The target is the Halobacterial output domain-containing protein, with the sequence: MSDSSEDGPTYHYTFDPSLQDPVYDVVETIADLEGVEVDELPSVHETVDGMVDNVFSNPPAPEAQVEVSFTYAGYRIRLHQDGNATFIKVA

The starting antibody Fv, its heavy chain (HC) and light chain (LC) each numbered sequentially, is: VH: QVQLVQSGAEVKKPGSSVKVSCKASGGRVSRAVIHWVRQAPGQGLEYLGYIKFYNGKTNYNEKFKGRVTITADKSTSTAYMELSSLRSEDTAVYYCARAKSSISPHSLAYWGQGTMVTVSS VL: DVVMTQSPLSLPVTLGQPASISCRSSQSLVDSNGNTQLYWFQQRPGQSPRRLIYKASRRSSGVPDRFSGSGSGTDFTLKISRVEAEDVGVYYCMQGLQDPLTFGQGTKLEIK

Predicted starting complex, target first:
Amino acid sequence: MSDSSEDGPTYHYTFDPSLQDPVYDVVETIADLEGVEVDELPSVHETVDGMVDNVFSNPPAPEAQVEVSFTYAGYRIRLHQDGNATFIKVA
Amino acid sequence: QVQLVQSGAEVKKPGSSVKVSCKASGGRVSRAVIHWVRQAPGQGLEYLGYIKFYNGKTNYNEKFKGRVTITADKSTSTAYMELSSLRSEDTAVYYCARAKSSISPHSLAYWGQGTMVTVSS
Amino acid sequence: DVVMTQSPLSLPVTLGQPASISCRSSQSLVDSNGNTQLYWFQQRPGQSPRRLIYKASRRSSGVPDRFSGSGSGTDFTLKISRVEAEDVGVYYCMQGLQDPLTFGQGTKLEIK
């Protein structure tokens, strides 16, 4: 149960959108935050399908300001098309 | 599984150069950060520098600035370390090492088998 | 450069007894996310270094639980609860916070 009144800290990251692998960026970031290796985290494909990858593989016009949100590995993640991201630890 | 396989031992004369290769496989090689570390006989570990595969950016230990060049070839998944103007004190085993994650690139989780470079007249 | 200082540099140990290796950094190794960028490596005779501990206290995969890391800030310890013959080798601490990466001098563990 994620308790919104008990949400943990928020972490801010800026990814390189030209690498066009935002799901991998998310997995690596959570591994770093948790102090674990990438292969110790739950499978991301069971949580996130190809939709996140598709949104960023053809970058939208800058004025579109596309942002995608989802929950994975105990974090609420928001990814902006410009590479800015936030990770909120949820219980 | 991540593997780092290095080129074979070399014997060099003072004043020459050596280029050691490190072929990476497994994981996301395109995001790899390859580090170079050396160890003279009977001595400790000494850091040389790194290269990021995805953008070619390097960082060198100032102690070796001007003599060490680190490069990468994405098409062959191979990093190279070249040391010029060799001296007898450059005799060492040269290792490449790699982190599991590009976010924590300094966590040297994987090591190559080492390449002995001997500098003698 | 961040200076890493190990003690002792030579550590003779009786089989089955505990061993403890100290590492001190010239500055804090805590990064902006609160992780401690301190690592321990084991180098057995004739082999490449092997990472034992990352982020000060986390054991790498395949490392026996008799190895543990502790400490924070500038003072760190690697402990072996019961030394076995296969533990012979040189142990290095390393900081991963600032470029260039720097290693301690190494601690040679021997069975006496």
């Amino acid at each position: 149960m994620s308790d919104s009144s008990e949400d943990g800290p928020t972490y801010h990251y800026t990814f390189d959108p030209s690498l066009q692998d935002p799901v991998y960026d998310v997995v690596e970031t959570i591994a770093d935050l948790e102090g674990v290796e990438v292969d110790e985290l739950p499978s991301v494909h069971e949580t996130v399908d190809g939709m996140v990858d598709n949104v960023f593989s053809n970058p939208p016009a800058p004025e579109a300001q596309v942002e995608v949100s989802f929950t994975y590995a105990g974090y609420r993640i928001r990814l902006h098309q410009d590479g800015n991201a936030t990770f909120i630890k949820v219980a | 599984q991540v593997q780092l396989v290095q080129s074979g031992a070399e014997v060099k004369k003072p004043g020459s150069s050596v280029k050691v290769s490190c072929k990476a496989s497994g994981g996301r090689v395109s995001r790899a950060v390859i580090h170079w570390v050396r160890q003279a006989p009977g001595q400790g570990l000494e850091y040389l520098g790194y290269i990021k595969f995805y953008n070619g950016k390097t960082n060198y230990n100032e102690k070796f600035k001007g003599r060490v060049t680190i490069t990468a070839d994405k098409s062959t998944s191979t990093a190279y370390m070249e040391l010029s103007s060799l001296r007898s004190e450059d005799t060492a085993v040269y290792y490449c090492a790699r982190a599991k994650s590009s976010i924590s690139p300094h966590s040297l989780a994987y090591w190559g088998q080492g390449t002995m470079v001997t500098v003698s007249s | 450069d961040v200076v890493m200082t190990q003690s002792p540099l030579s550590l003779p140990v009786t089989l089955g007894q505990p061993a403890s290796i100290s590492c001190r950094s010239s500055q804090s190794l805590v990064d902006s996310n609160g992780n401690t960028q301190l690592y321990w490596f084991q180098q057995r005779p004739g082999q490449s270094p092997r990472r034992l501990i990352y982020k000060a206290s986390r054991r790498s995969s395949g490392v026996p639980d008799r190895f543990s890391g502790s400490g924070s800030g500038t003072d760190f310890t690697l402990k072996i609860s019961r030394v076995e013959a296969e533990d012979v080798g040189v142990y290095y601490c390393m900081q991963g916070l600032q470029d260039p990466l720097t290693f301690g001098q190494g601690t040679k563990l021997e069975i006496k």

All structures and effects described here are computed predictions, and none has been confirmed by experiment.

With K to R at HC position 100 in place, predicted binding is weaker than for the starting design, which remains the incumbent. This CDR-H3 lysine only grazes target E28 and E37. Arginine keeps the positive charge, but the mutant has no reliable modelled pose to explain the loss.

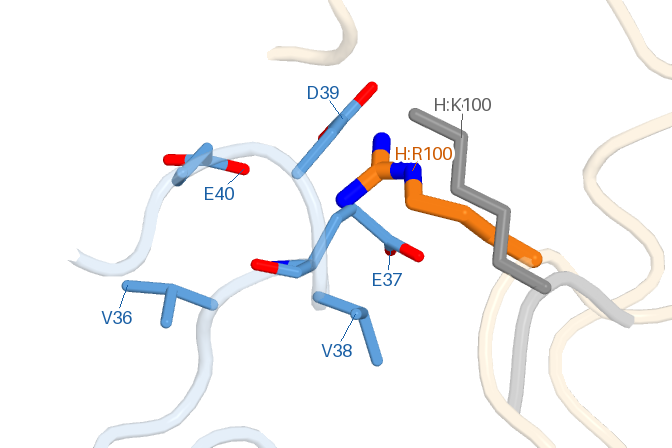
K (gray) to R (orange) at HC position 100, overlaid on the incumbent's pose, with target E37, D39 and E40 in blue. In every panel, a dashed line is a polar contact in that particular model; some don't hold up in repeat predictions, and the text doesn't count them.

If S to T is made at HC position 101, binding is likely to be poorer. The serine lies at the edge of contact with target E28. Threonine's extra methyl group may disturb the loop, although the mutant cannot be placed with confidence.

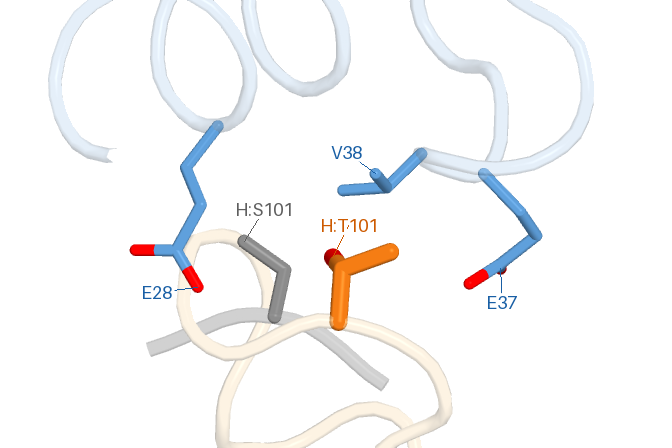
S to T at HC position 101, overlaid on the incumbent's pose, with target E28, E37 and V38.

When R to L at HC position 31, S to T at HC position 101 and S to K at HC position 107 are combined, predicted binding drops sharply. Both serines are peripheral, whereas HC R31 forms salt bridges with target D25 and E28, rests against Y24 and hydrogen-bonds to the D21 backbone. Leucine cannot supply those polar contacts, a plausible cause, but the new pose is uncertain and the threonine is already unfavorable alone.

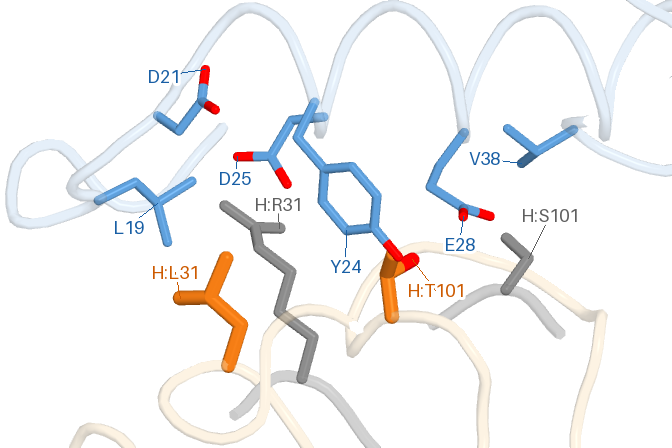
R to L at HC position 31 and S to T at HC position 101, with target D21, Y24, D25 and E28.

According to the prediction, R to N at HC position 28, S to N at HC position 104 and R to K at LC position 58 together make the binder worse at holding the target. In the incumbent, HC R28 pairs with target D21 and lies against Y24, HC S104 hydrogen-bonds to target D32, and LC R58 skims target E34 to V36. No dependable pose emerges, and the loss cannot be apportioned.

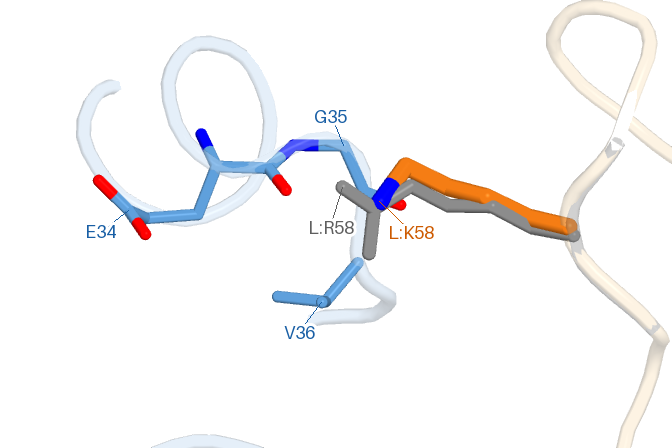
R to K at LC position 58, overlaid on the incumbent's pose, with target E34, G35 and V36.

With R to W at HC position 28, modelled binding is weaker than for the incumbent. Tryptophan in this CDR-H1 position could in principle cover target Y24, but it cannot form the salt bridge to D21. Its contacts remain unresolved.

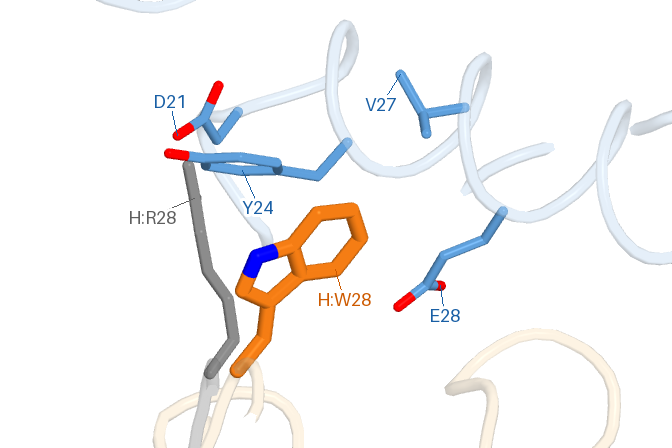
R to W at HC position 28, with target D21 and Y24.

If S to R at HC position 101, S to K at HC position 102 and K to Y at LC position 55 are made, binding is expected to be poorer. The serines only brush target E28. Positive charges might suit this acidic surface, but the tyrosine removes the salt bridge from LC K55 to target D32. Without a trustworthy pose, the cause stays open.

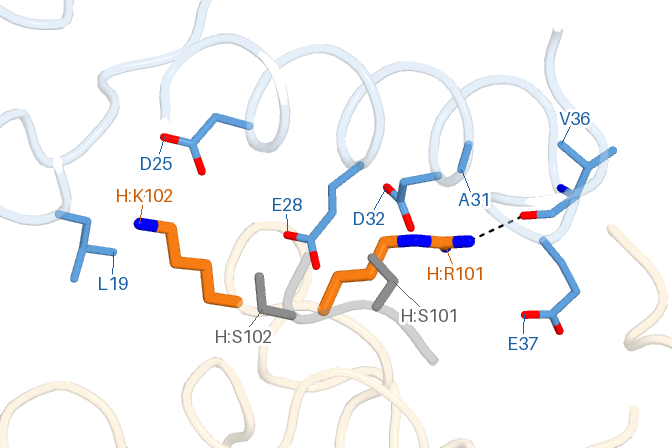
S to R at HC position 101 and S to K at HC position 102, with target D25, E28 and D32.

On changing N to F at LC position 35, predicted binding rises greatly. The CDR-L1 asparagine hydrogen-bonds to the backbone of target D32, whereas phenylalanine settles against target Y11 and L33, suggesting that covering this hydrophobic patch is worth more than the polar contact. Elsewhere, HC R31 gains contact with target L19 and loses its salt bridge to E28. This mutant becomes the incumbent.

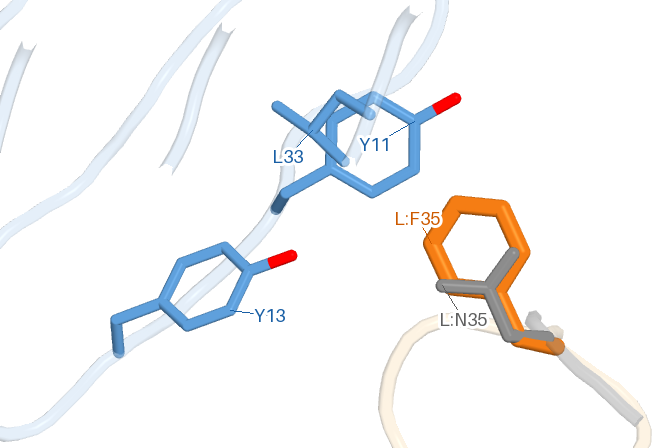
N to F at LC position 35, the earlier binder overlaid on the new pose, with target Y11, Y13 and L33.

According to the prediction, R to Y at HC position 28 leaves the binder no better or worse at holding the target. Tyrosine still lies against target Y24 and replaces the salt bridge to D21 with a hydrogen bond, apparently an even exchange. The incumbent keeps its arginine.

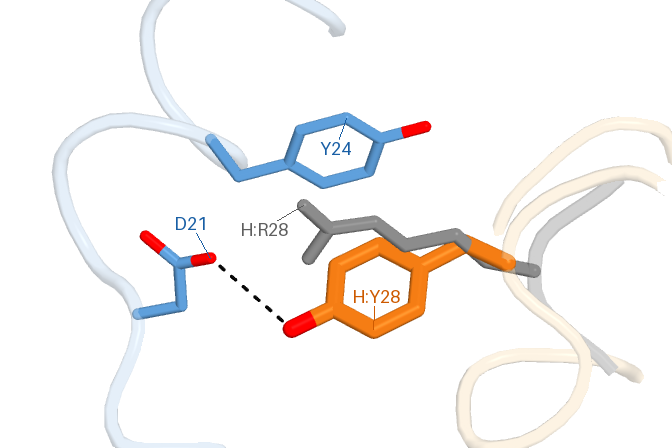
R to Y at HC position 28, with target D21 and Y24.

With S to N at HC position 101, S to R at HC position 102 and I to P at HC position 103, predicted binding is weaker than for the incumbent. HC N101 reaches target D32 as well as E28, and HC R102 gains a salt bridge to target D25. However, HC I103 nestles among target Y13, F15, E28, T29 and D32, and proline gives up F15. HC R31 also loses its hydrogen bond to target D21. Reduced packing or a stiffer loop may outweigh the gains.

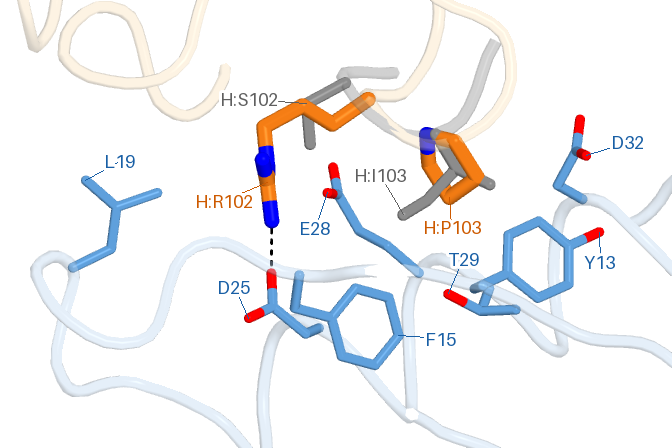
I to P at HC position 103 and S to R at HC position 102, with target Y13, F15, D25 and T29.

If Y to D at HC position 54, I to F at HC position 103 and F to S at LC position 35 are made, binding is expected to be far poorer. No convincing pose results, but the old contacts suggest reasons. HC Y54 lies against target D16 and L19, where aspartate would face a like charge. Phenylalanine may crowd the isoleucine's site, and serine is too small and polar to cover target Y11 and L33.

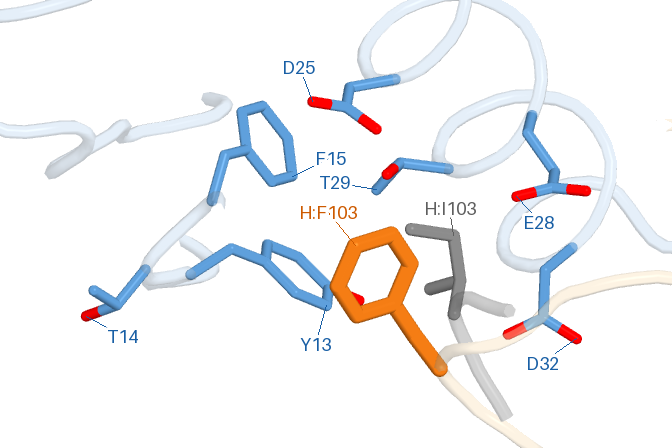
I to F at HC position 103, with target Y13, F15 and T29.

When I to N at HC position 103 is made alone, computed binding goes down. Asparagine hydrogen-bonds to target T29 but loses the isoleucine's packing, including that against Y13 and F15. As the side chains are similar in size, this site appears to need nonpolar surface.

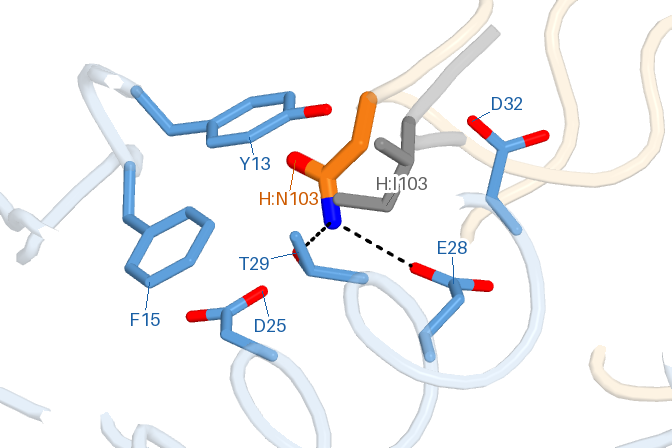
I to N at HC position 103, with target Y13, F15 and T29.

The prediction is that R to K at HC position 31, K to Y at HC position 100 and R to L at LC position 58 make the binder worse at holding the target. HC K31 keeps the salt bridge to target D25 but not the arginine's contacts with L19, D21 and Y24. HC Y100 forfeits a salt bridge to target E37, and LC L58 loses hydrogen bonds to the backbone of target D32 and L33. Other contacts shift, and new salt bridges from HC R28 to target D25 and E28 apparently fail to compensate.

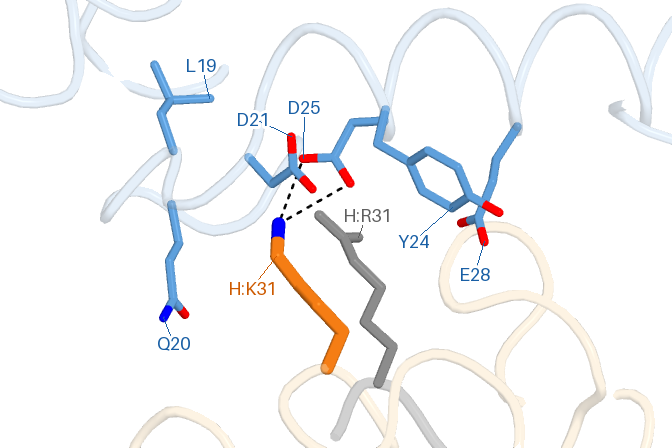
R to K at HC position 31, with target L19, D21, Y24 and D25.

With S to T at HC position 101, now alongside LC F35, predicted binding is about the same as for the incumbent. Either side chain rests against target E28, although HC R31 loses its hydrogen bond to target D21. The earlier penalty for threonine thus seems to depend on the surrounding design. The mutation is not retained.

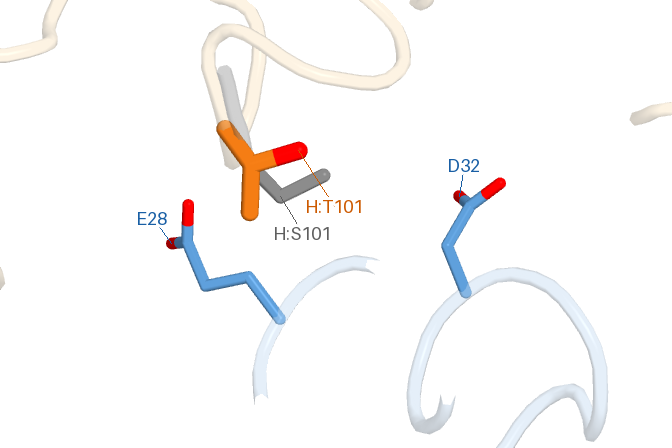
S to T at HC position 101, with target E28 and D32.

If S to A is made at HC position 102, binding is likely to be comparable. The serine hardly engages target E28, and alanine hydrogen-bonds to it through the backbone, so the hydroxyl appears dispensable. HC R31 trades its bond to target D21 for contacts with E28, while HC I103 loses contact with target D32. The incumbent stands.

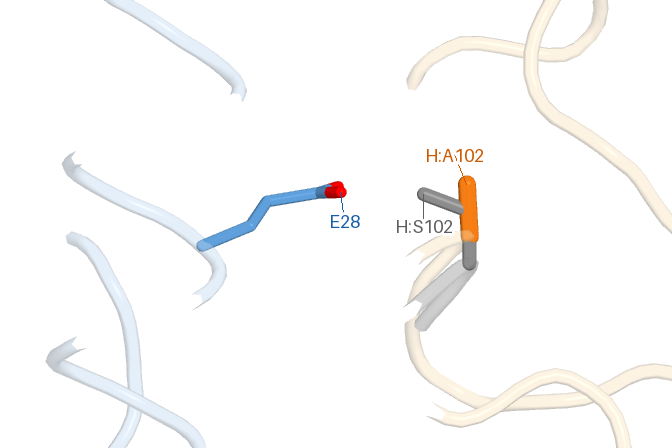
S to A at HC position 102, with target E28.

When S to E at HC position 30, Y to W at HC position 54 and S to N at HC position 101 are combined, predicted binding goes up. In CDR-H2, tryptophan preserves the tyrosine's contact with target L19 and adds a hydrogen bond to D16. HC N101 stays against target E28 and also touches and hydrogen-bonds to D32. HC E30 merely grazes target L19, where serine had no lasting contact, and HC R31 regains its salt bridge to target E28. The new polar contacts may explain the gain, though no mutation is isolated. All are carried forward.

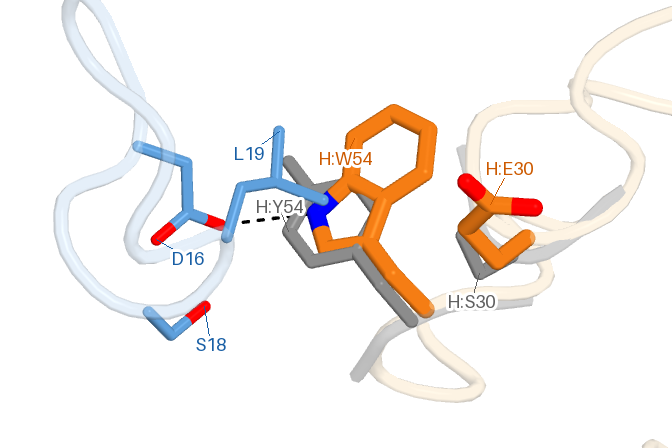
Y to W at HC position 54 and S to E at HC position 30, with target D16, S18 and L19.

The best design overall therefore carries HC E30, HC W54, HC N101 and LC F35. It is predicted to bind far better than the starting design, with moderate confidence in the modelled interface.

Its sequence is: VH: QVQLVQSGAEVKKPGSSVKVSCKASGGRVERAVIHWVRQAPGQGLEYLGYIKFWNGKTNYNEKFKGRVTITADKSTSTAYMELSSLRSEDTAVYYCARAKNSISPHSLAYWGQGTMVTVSS VL: DVVMTQSPLSLPVTLGQPASISCRSSQSLVDSNGFTQLYWFQQRPGQSPRRLIYKASRRSSGVPDRFSGSGSGTDFTLKISRVEAEDVGVYYCMQGLQDPLTFGQGTKLEIK

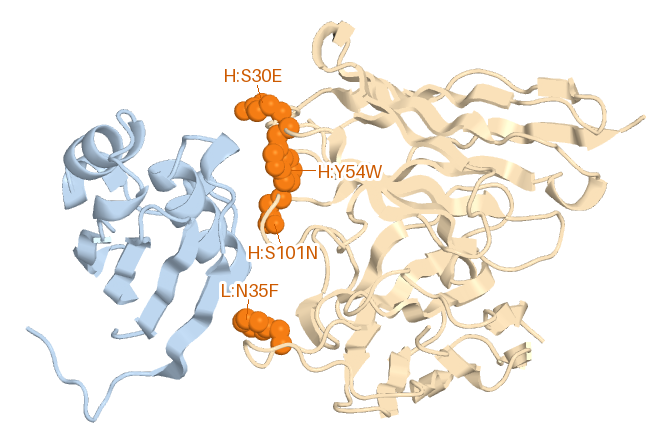
The final complex, with the target pale blue, the binder pale orange and side chains that differ from the start as orange spheres.

Against this acidic target, the predictions favor hydrophobic anchors surrounded by basic and hydrogen-bonding side chains. The best-supported anchors are phenylalanine at LC position 35, over target Y11 and L33, and isoleucine at HC position 103, against target Y13, F15 and the neighboring helix. Around them, HC R31 pairs with target D25 and E28, HC K100 with target E37 and LC K55 with target D32, while HC S104 hydrogen-bonds to that same aspartate and LC R58 to the nearby target backbone. With LC F35 present, HC position 28 accepts arginine or tyrosine against target D21 and Y24. HC E30, W54 and N101 are favored as a set.

The predictions disfavor asparagine at either anchor and, at least in the starting design, tryptophan at HC position 28 or arginine at HC position 100. Combinations that remove the basic residues' contacts also fare poorly, as do those that add positive charge to CDR-H3. Charge appears to help where it is precisely placed, and a new hydrogen bond appears a poor exchange for hydrophobic packing.